# Antibody mutations at the surface of a cold shock domain protein

The antibody Fv described here covers a patch of β-strands and adjoining loops on a cold shock domain-containing protein from an Actinomycetes bacterium. None of these binders has been made or assayed, so all structures and binding effects are computed predictions.

Target sequence: MKGVMLWFDEAKDYGFILTEDEERLYVNRDGFVDGAPVGRCARLPVRLMVAERDGRRMATEVSLVSEEPHGRARRRSTAIRASWR

Starting Fv: VH: EVKLLESGPGLVQPSQTLSLTCTVSGFSLTSNDVSWVRQPPGKGLEWIAAIYYDGGTAYNSALKSRLSINRDTSKSQVFLKMNSLQTEDTAIYFCTRTNPNSGFTYWGPGTMVTVSS VL: DIQMTQSPPSLSASLGDKVTITCQASQDIHTEFAWYQQKPGKAPRQLIRYAFVRSLGTPSRFSGSGSGRDFSFSISNVASEDIASYYCLQILSLSTFGAGTKLEIK

The target patch mixes hydrophobic side chains (Val4, Leu6, Trp7, Leu18) with charged ones (Asp9, Glu22, Arg24, Arg40, Arg43). The light chain covers most of it, while the heavy chain reaches target Arg24 and the C-terminal Arg85. Numbering is sequential along each chain and follows no antibody scheme. Binder residues are labelled heavy-chain or light-chain. Each mutant is made from, and compared with, the current lead, which at first is the starting Fv.

## 1. Light-chain Thr31Tyr

Light-chain Thr31, in CDR-L1, hydrogen-bonds to the backbone of target Leu6. If it becomes tyrosine, the complex is predicted to form less readily. The mutant has no reliable docked structure, but a large ring plausibly fits poorly so near the target's backbone.

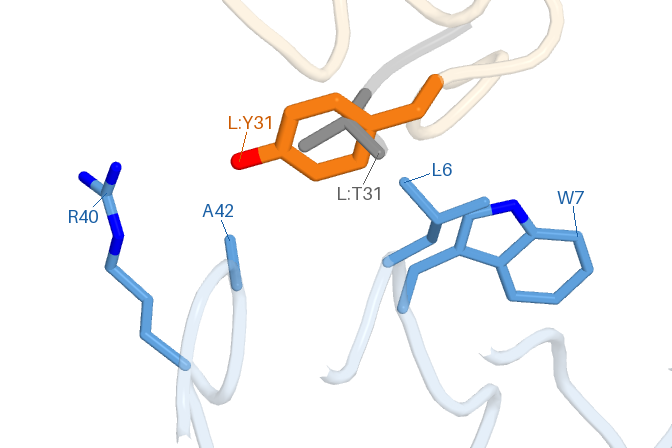
Light-chain Thr31Tyr near target Leu6 and Trp7, with the old side chain gray, the new one orange and target residues blue. Throughout, dashed lines are the polar contacts of just the one model drawn; the text follows the consensus of the predictions, so the two can differ.

## 2. Light-chain Glu32Thr

Light-chain Glu32, also in CDR-L1, hydrogen-bonds to target Trp7 and forms a salt bridge with target Arg24. For the Glu32Thr mutant, predicted binding strength shrinks sharply. Its placement on the target is uncertain. Threonine is short and neutral, so it probably cannot link these two partners.

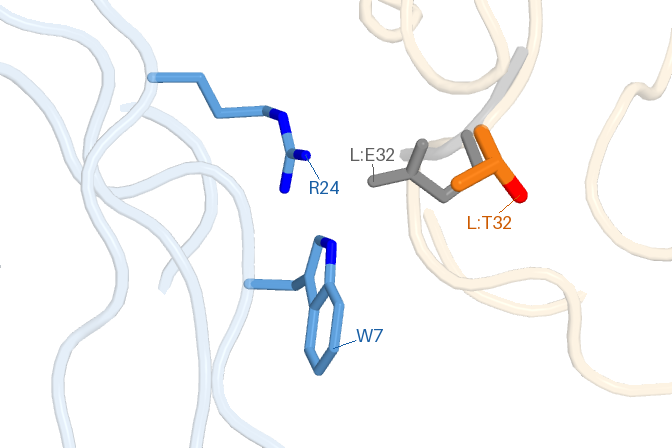
Light-chain Glu32Thr with target Trp7 and Arg24.

## 3. Light-chain Phe52Trp

Light-chain Phe52, in CDR-L2, rests against target Val4, Leu6, Ala42 and Arg43. Compared with the current lead, Phe52Trp produces tighter predicted binding and is carried forward. Tryptophan still meets Val4, Leu6 and Arg43, though not Ala42 in this model. With no new partner to explain the gain, the broader ring may simply cover this largely nonpolar spot more fully.

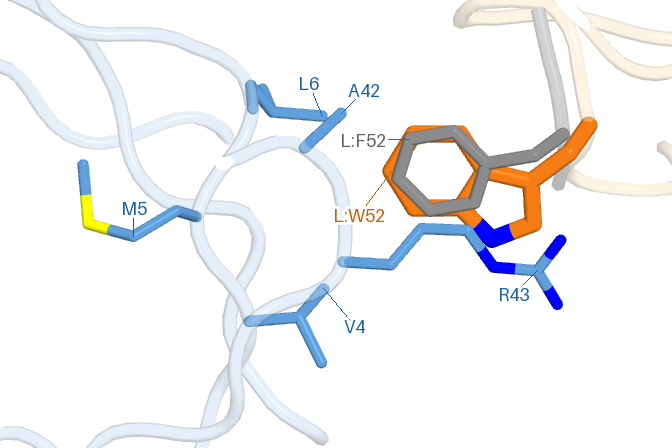
Light-chain Phe52Trp with target Val4, Leu6, Ala42 and Arg43.

## 4. Heavy-chain Pro100Tyr

Heavy-chain Pro100, in CDR-H3, touches target Ser83 in the current lead. Predicted affinity for the Pro100Tyr mutant goes down. The tyrosine lies against target Arg85, and the Fv shifts on the target. Proline restricts backbone motion, so replacing it may disturb a useful loop shape.

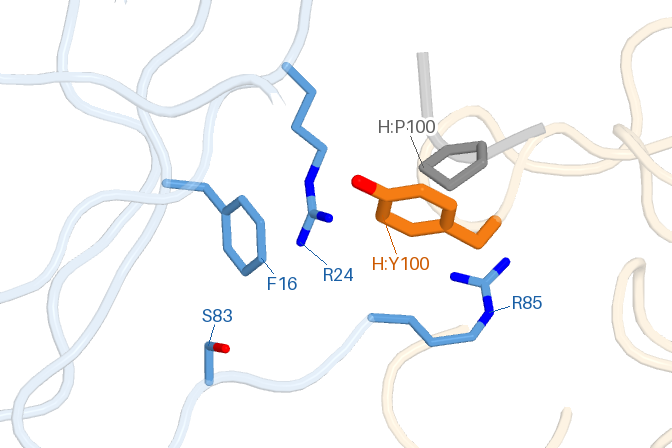
Heavy-chain Pro100Tyr with target Arg24, Ser83 and Arg85.

## 5. Light-chain Tyr50Glu

Light-chain Tyr50, in CDR-L2, sits against target Leu6, Leu18 and Arg24. If it becomes glutamate, the complex is expected to form far less readily. No dependable binding geometry emerges. Although glutamate could in principle pair with the arginine, it likely makes a poor neighbour for the leucines.

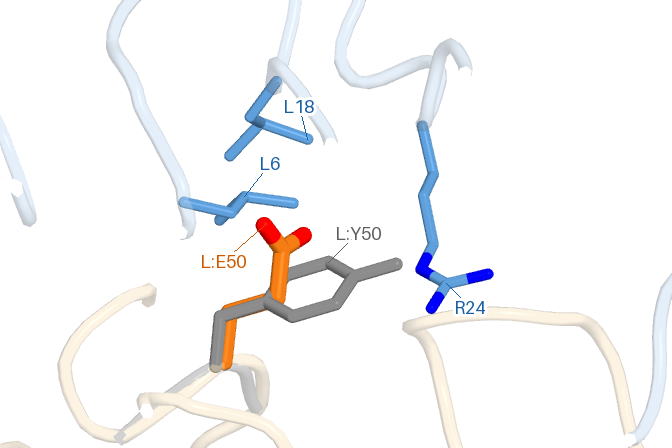
Light-chain Tyr50Glu laid onto the earlier design's pose, with target Leu6, Leu18 and Arg24.

## 6. Light-chain Asp28Gly

Light-chain Asp28, in CDR-L1, forms a salt bridge with target Arg40. For the Asp28Gly mutant, computed binding strength shrinks. Glycine makes no lasting contact, and the Fv repositions, bringing light-chain His30 against target Asp9. The lost charge pair is a likely cause, perhaps along with a more flexible loop.

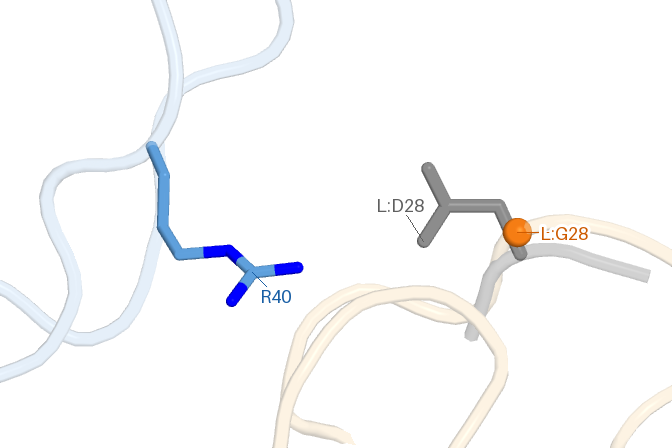
Light-chain Asp28Gly with target Arg40.

## 7. Light-chain Glu32Arg

In the current lead, light-chain Glu32 lies against target Trp7, hydrogen-bonds to it and pairs with target Arg24. Relative to that lead, Glu32Arg produces much looser predicted binding. The model cannot settle on a placement. Arginine presumably repels Arg24, and it cannot accept the tryptophan's hydrogen bond.

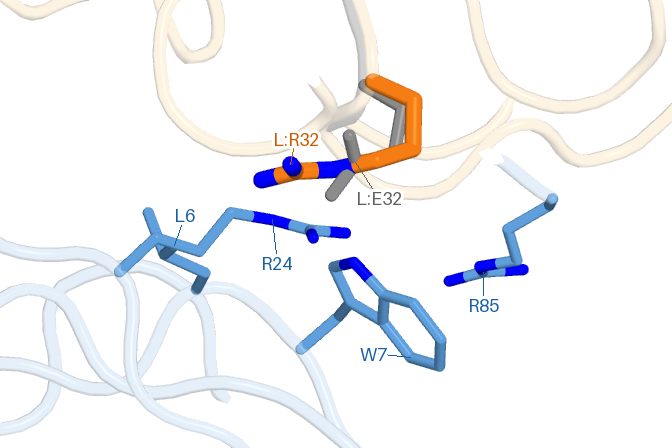
Light-chain Glu32Arg laid onto the earlier design's pose, with target Trp7 and Arg24.

## 8. Light-chain Leu92Tyr

Light-chain Leu92, in CDR-L3, has no consistent contact with the target. Predicted affinity for the Leu92Tyr mutant goes up, and it becomes the current lead. Tyrosine reaches target Trp7, probably burying more of that ring. Elsewhere, heavy-chain Asn101 gains a hydrogen bond to the backbone of target Glu22, while light-chain Tyr50 stops packing against target Arg24.

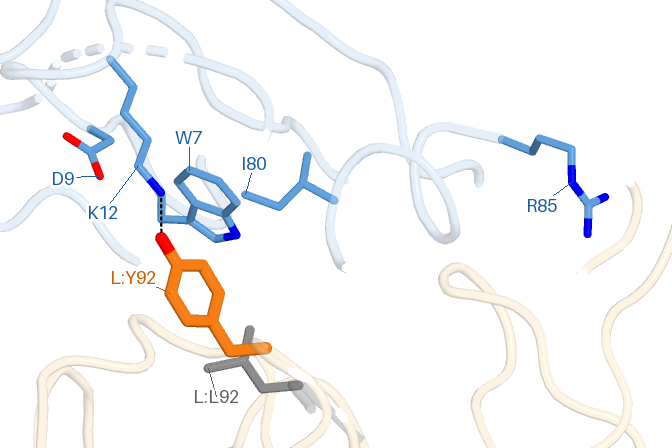
Light-chain Leu92Tyr with target Trp7, Asp9 and Lys12.

## 9. Heavy-chain Pro100Ile

Heavy-chain Pro100 now rests against target Arg24. If it becomes isoleucine, the complex is predicted to form less readily. Isoleucine keeps that contact and light-chain Tyr50 regains its packing against Arg24, but heavy-chain Asn101 loses its bond to the target Glu22 backbone. This suggests that proline helps position its neighbours in the loop.

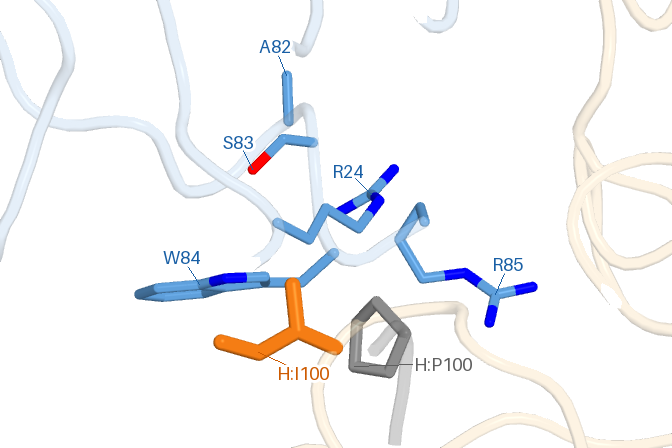
Heavy-chain Pro100Ile with target Arg24, Ser83 and Arg85.

## 10. Heavy-chain Pro100Leu

Leucine replaces the same heavy-chain proline beside target Arg24. For the Pro100Leu mutant, modelled binding strength shrinks. The new residue hydrogen-bonds to Arg24 through its backbone, and light-chain Tyr50 packs against Arg24, but heavy-chain Asn101 again releases target Glu22. Tyrosine, isoleucine and leucine all fall short here, which points to proline's rigidity as the useful property.

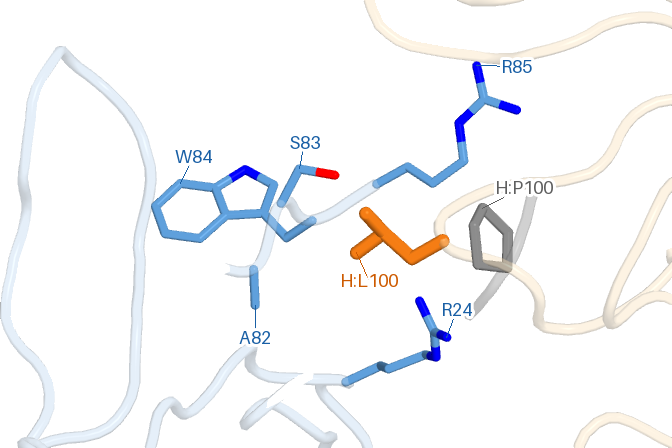
Heavy-chain Pro100Leu with target Arg24, Ser83 and Arg85.

## 11. Light-chain Tyr50Trp

Light-chain Tyr50 lies against target Leu6 and Leu18 and, in the current lead, hydrogen-bonds to target Arg24. Compared with that lead, Tyr50Trp produces far looser predicted binding. Tryptophan touches the same residues but lacks the hydrogen bond. Heavy-chain Pro100 also parts from Arg24, and heavy-chain Asn101 from the target Glu22 backbone. The site seems to need a ring of tyrosine's size, possibly with its hydroxyl.

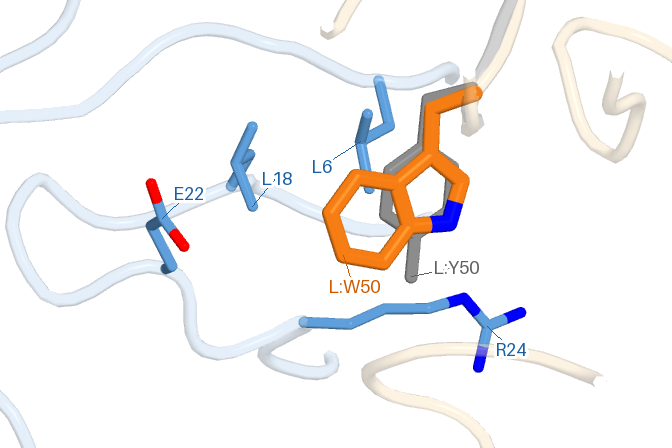
Light-chain Tyr50Trp with target Leu6, Leu18, Glu22 and Arg24.

## 12. Light-chain Glu32Asp

Aspartate keeps the charge of light-chain Glu32, which links target Trp7 and Arg24, but is one methylene shorter. Predicted affinity for the Glu32Asp mutant goes down steeply. As with threonine and arginine, there is no trustworthy model of the complex. Charge alone appears insufficient, and glutamate's reach is probably needed too.

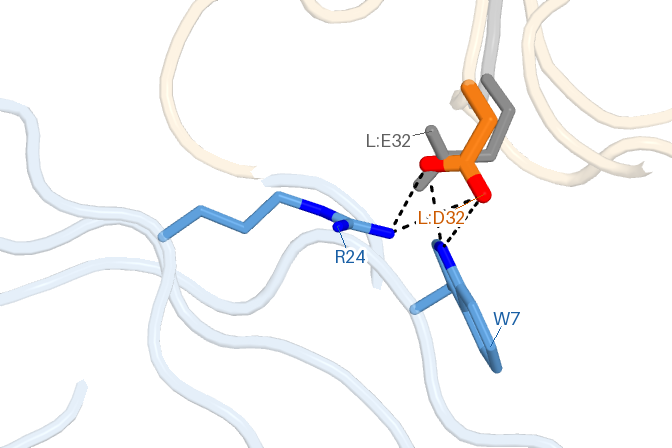
Light-chain Glu32Asp with target Trp7 and Arg24.

## 13. Heavy-chain Phe104His

Heavy-chain Phe104, in CDR-H3, makes no steady contact with the target. If it becomes histidine, the complex is predicted to form more readily, and this mutant takes over as the current lead. Histidine hydrogen-bonds to target Glu22, while heavy-chain Ser102 now rests against Glu22 and forms a backbone-to-backbone hydrogen bond with it. Light-chain Tyr50 packs against target Arg24 again, whereas heavy-chain Pro100 leaves Arg24 and heavy-chain Asn101 gives up the Glu22 backbone. A polar ring likely suits the acidic Glu22 in a way that phenylalanine cannot.

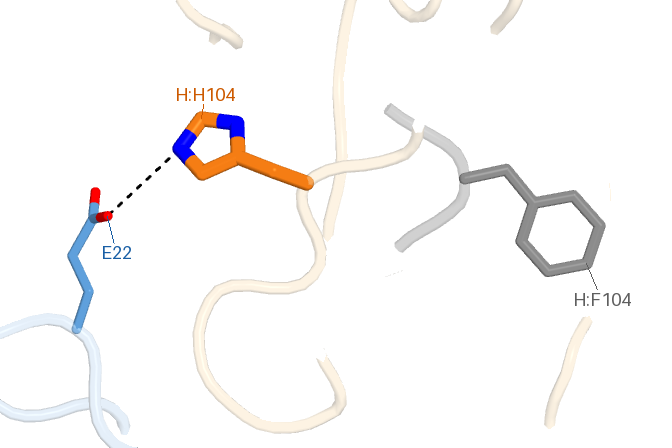
Heavy-chain Phe104His with target Glu22, the old binder laid onto the new pose.

## 14. Light-chain Tyr92Met

Light-chain Tyr92 lies against target Trp7. For the Tyr92Met mutant, predicted binding strength persists at about the same level, so the lead keeps tyrosine. Methionine only grazes Trp7, and the contacts do not explain why that costs so little. An aromatic ring is apparently not essential here.

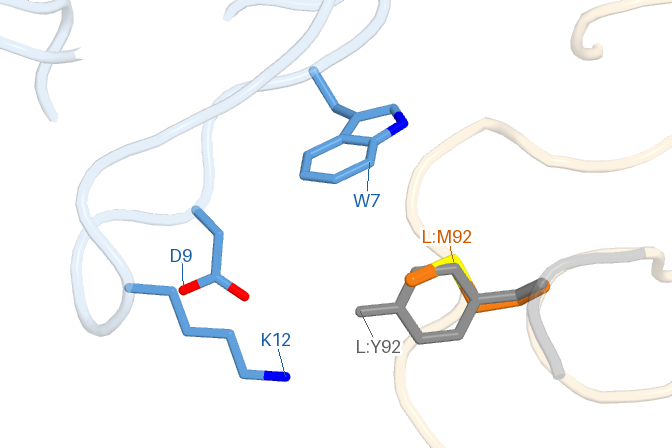
Light-chain Tyr92Met with target Trp7, Asp9 and Lys12.

## 15. Light-chain Thr31Asn

Light-chain Thr31 still hydrogen-bonds to the backbone of target Leu6. Against the current lead, Thr31Asn produces much looser predicted binding. Asparagine retains the bond and also presses against Leu6, but light-chain Trp52 loses touch with target Val4. The longer side chain may upset the local fit, although these changes hardly account for so large a drop.

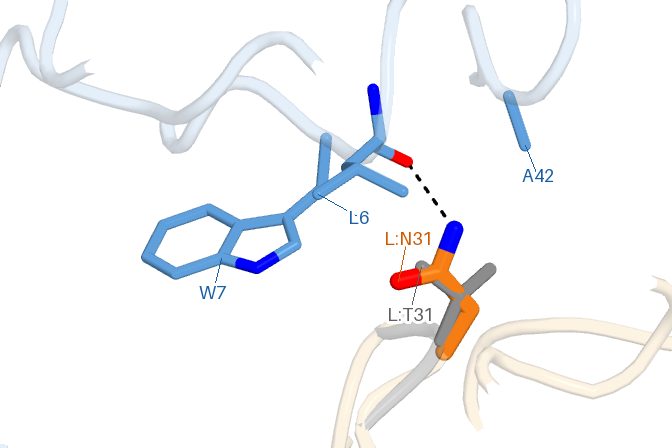
Light-chain Thr31Asn with target Leu6, Trp7 and Ala42, the old binder laid onto the new pose.

## 16. Light-chain Thr31Ser

Serine keeps the hydroxyl of light-chain Thr31, the partner of the target Leu6 backbone, but lacks its methyl group. Predicted affinity for the Thr31Ser mutant goes down. The hydrogen bond survives, yet light-chain Trp52 again separates from target Val4. Together with tyrosine and asparagine, this suggests that threonine's small, branched shape matters as well as its bond.

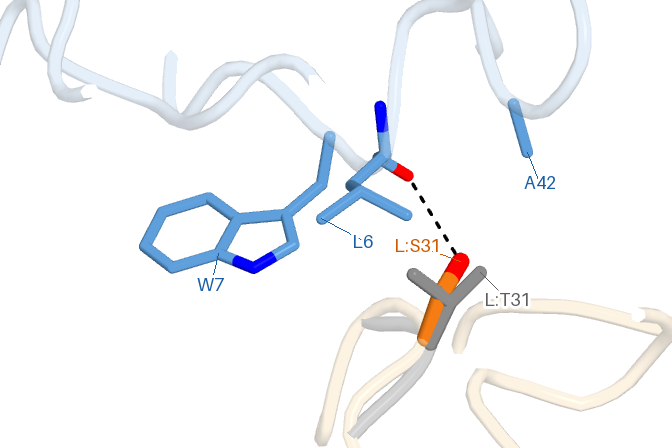
Light-chain Thr31Ser with target Leu6, Trp7 and Ala42.

## The final design

The best design overall carries light-chain Phe52Trp + light-chain Leu92Tyr + heavy-chain Phe104His. It is predicted to bind far better than the starting Fv, and its interface is modelled with confidence.

Final Fv: VH: EVKLLESGPGLVQPSQTLSLTCTVSGFSLTSNDVSWVRQPPGKGLEWIAAIYYDGGTAYNSALKSRLSINRDTSKSQVFLKMNSLQTEDTAIYFCTRTNPNSGHTYWGPGTMVTVSS VL: DIQMTQSPPSLSASLGDKVTITCQASQDIHTEFAWYQQKPGKAPRQLIRYAWVRSLGTPSRFSGSGSGRDFSFSISNVASEDIASYYCLQIYSLSTFGAGTKLEIK

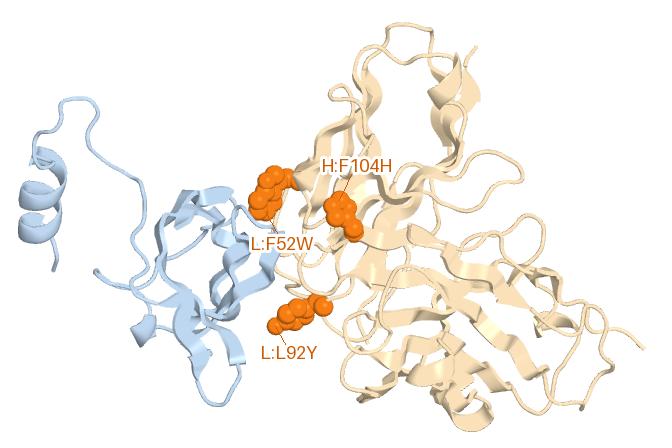
The whole final complex, with the target pale blue, the binder pale orange and the side chains that differ from the start as orange spheres.

## What this target wants from a binder

The predictions favor a closely fitted light-chain core. Light-chain Glu32 supplies an acid long enough to link target Trp7 and Arg24, light-chain Tyr50 covers target Leu6, Leu18 and Arg24, and light-chain Thr31 bonds to the target Leu6 backbone. Every replacement tried at these positions lowers predicted affinity, including the conservative ones.

Around that core, the predictions favor a broad ring at light-chain 52, where tryptophan covers target Val4, Leu6, Ala42 and Arg43 in the final model. Tyrosine or methionine suits light-chain 92, beside target Trp7. Target Glu22 appears to want polar partners: histidine at heavy-chain 104, the backbone of heavy-chain Ser102, and a salt bridge from light-chain Arg49 in the framework. Light-chain His30 and heavy-chain Asn101 also contact the target but, like Arg49 and Ser102, are not varied here.

The models argue against shortening or reversing the acid at light-chain 32, putting an acid or a larger ring at light-chain 50, and resizing light-chain 31. They also disfavor glycine at light-chain 28 and bulky replacements for heavy-chain Pro100, even though neither position is among the final model's contacts.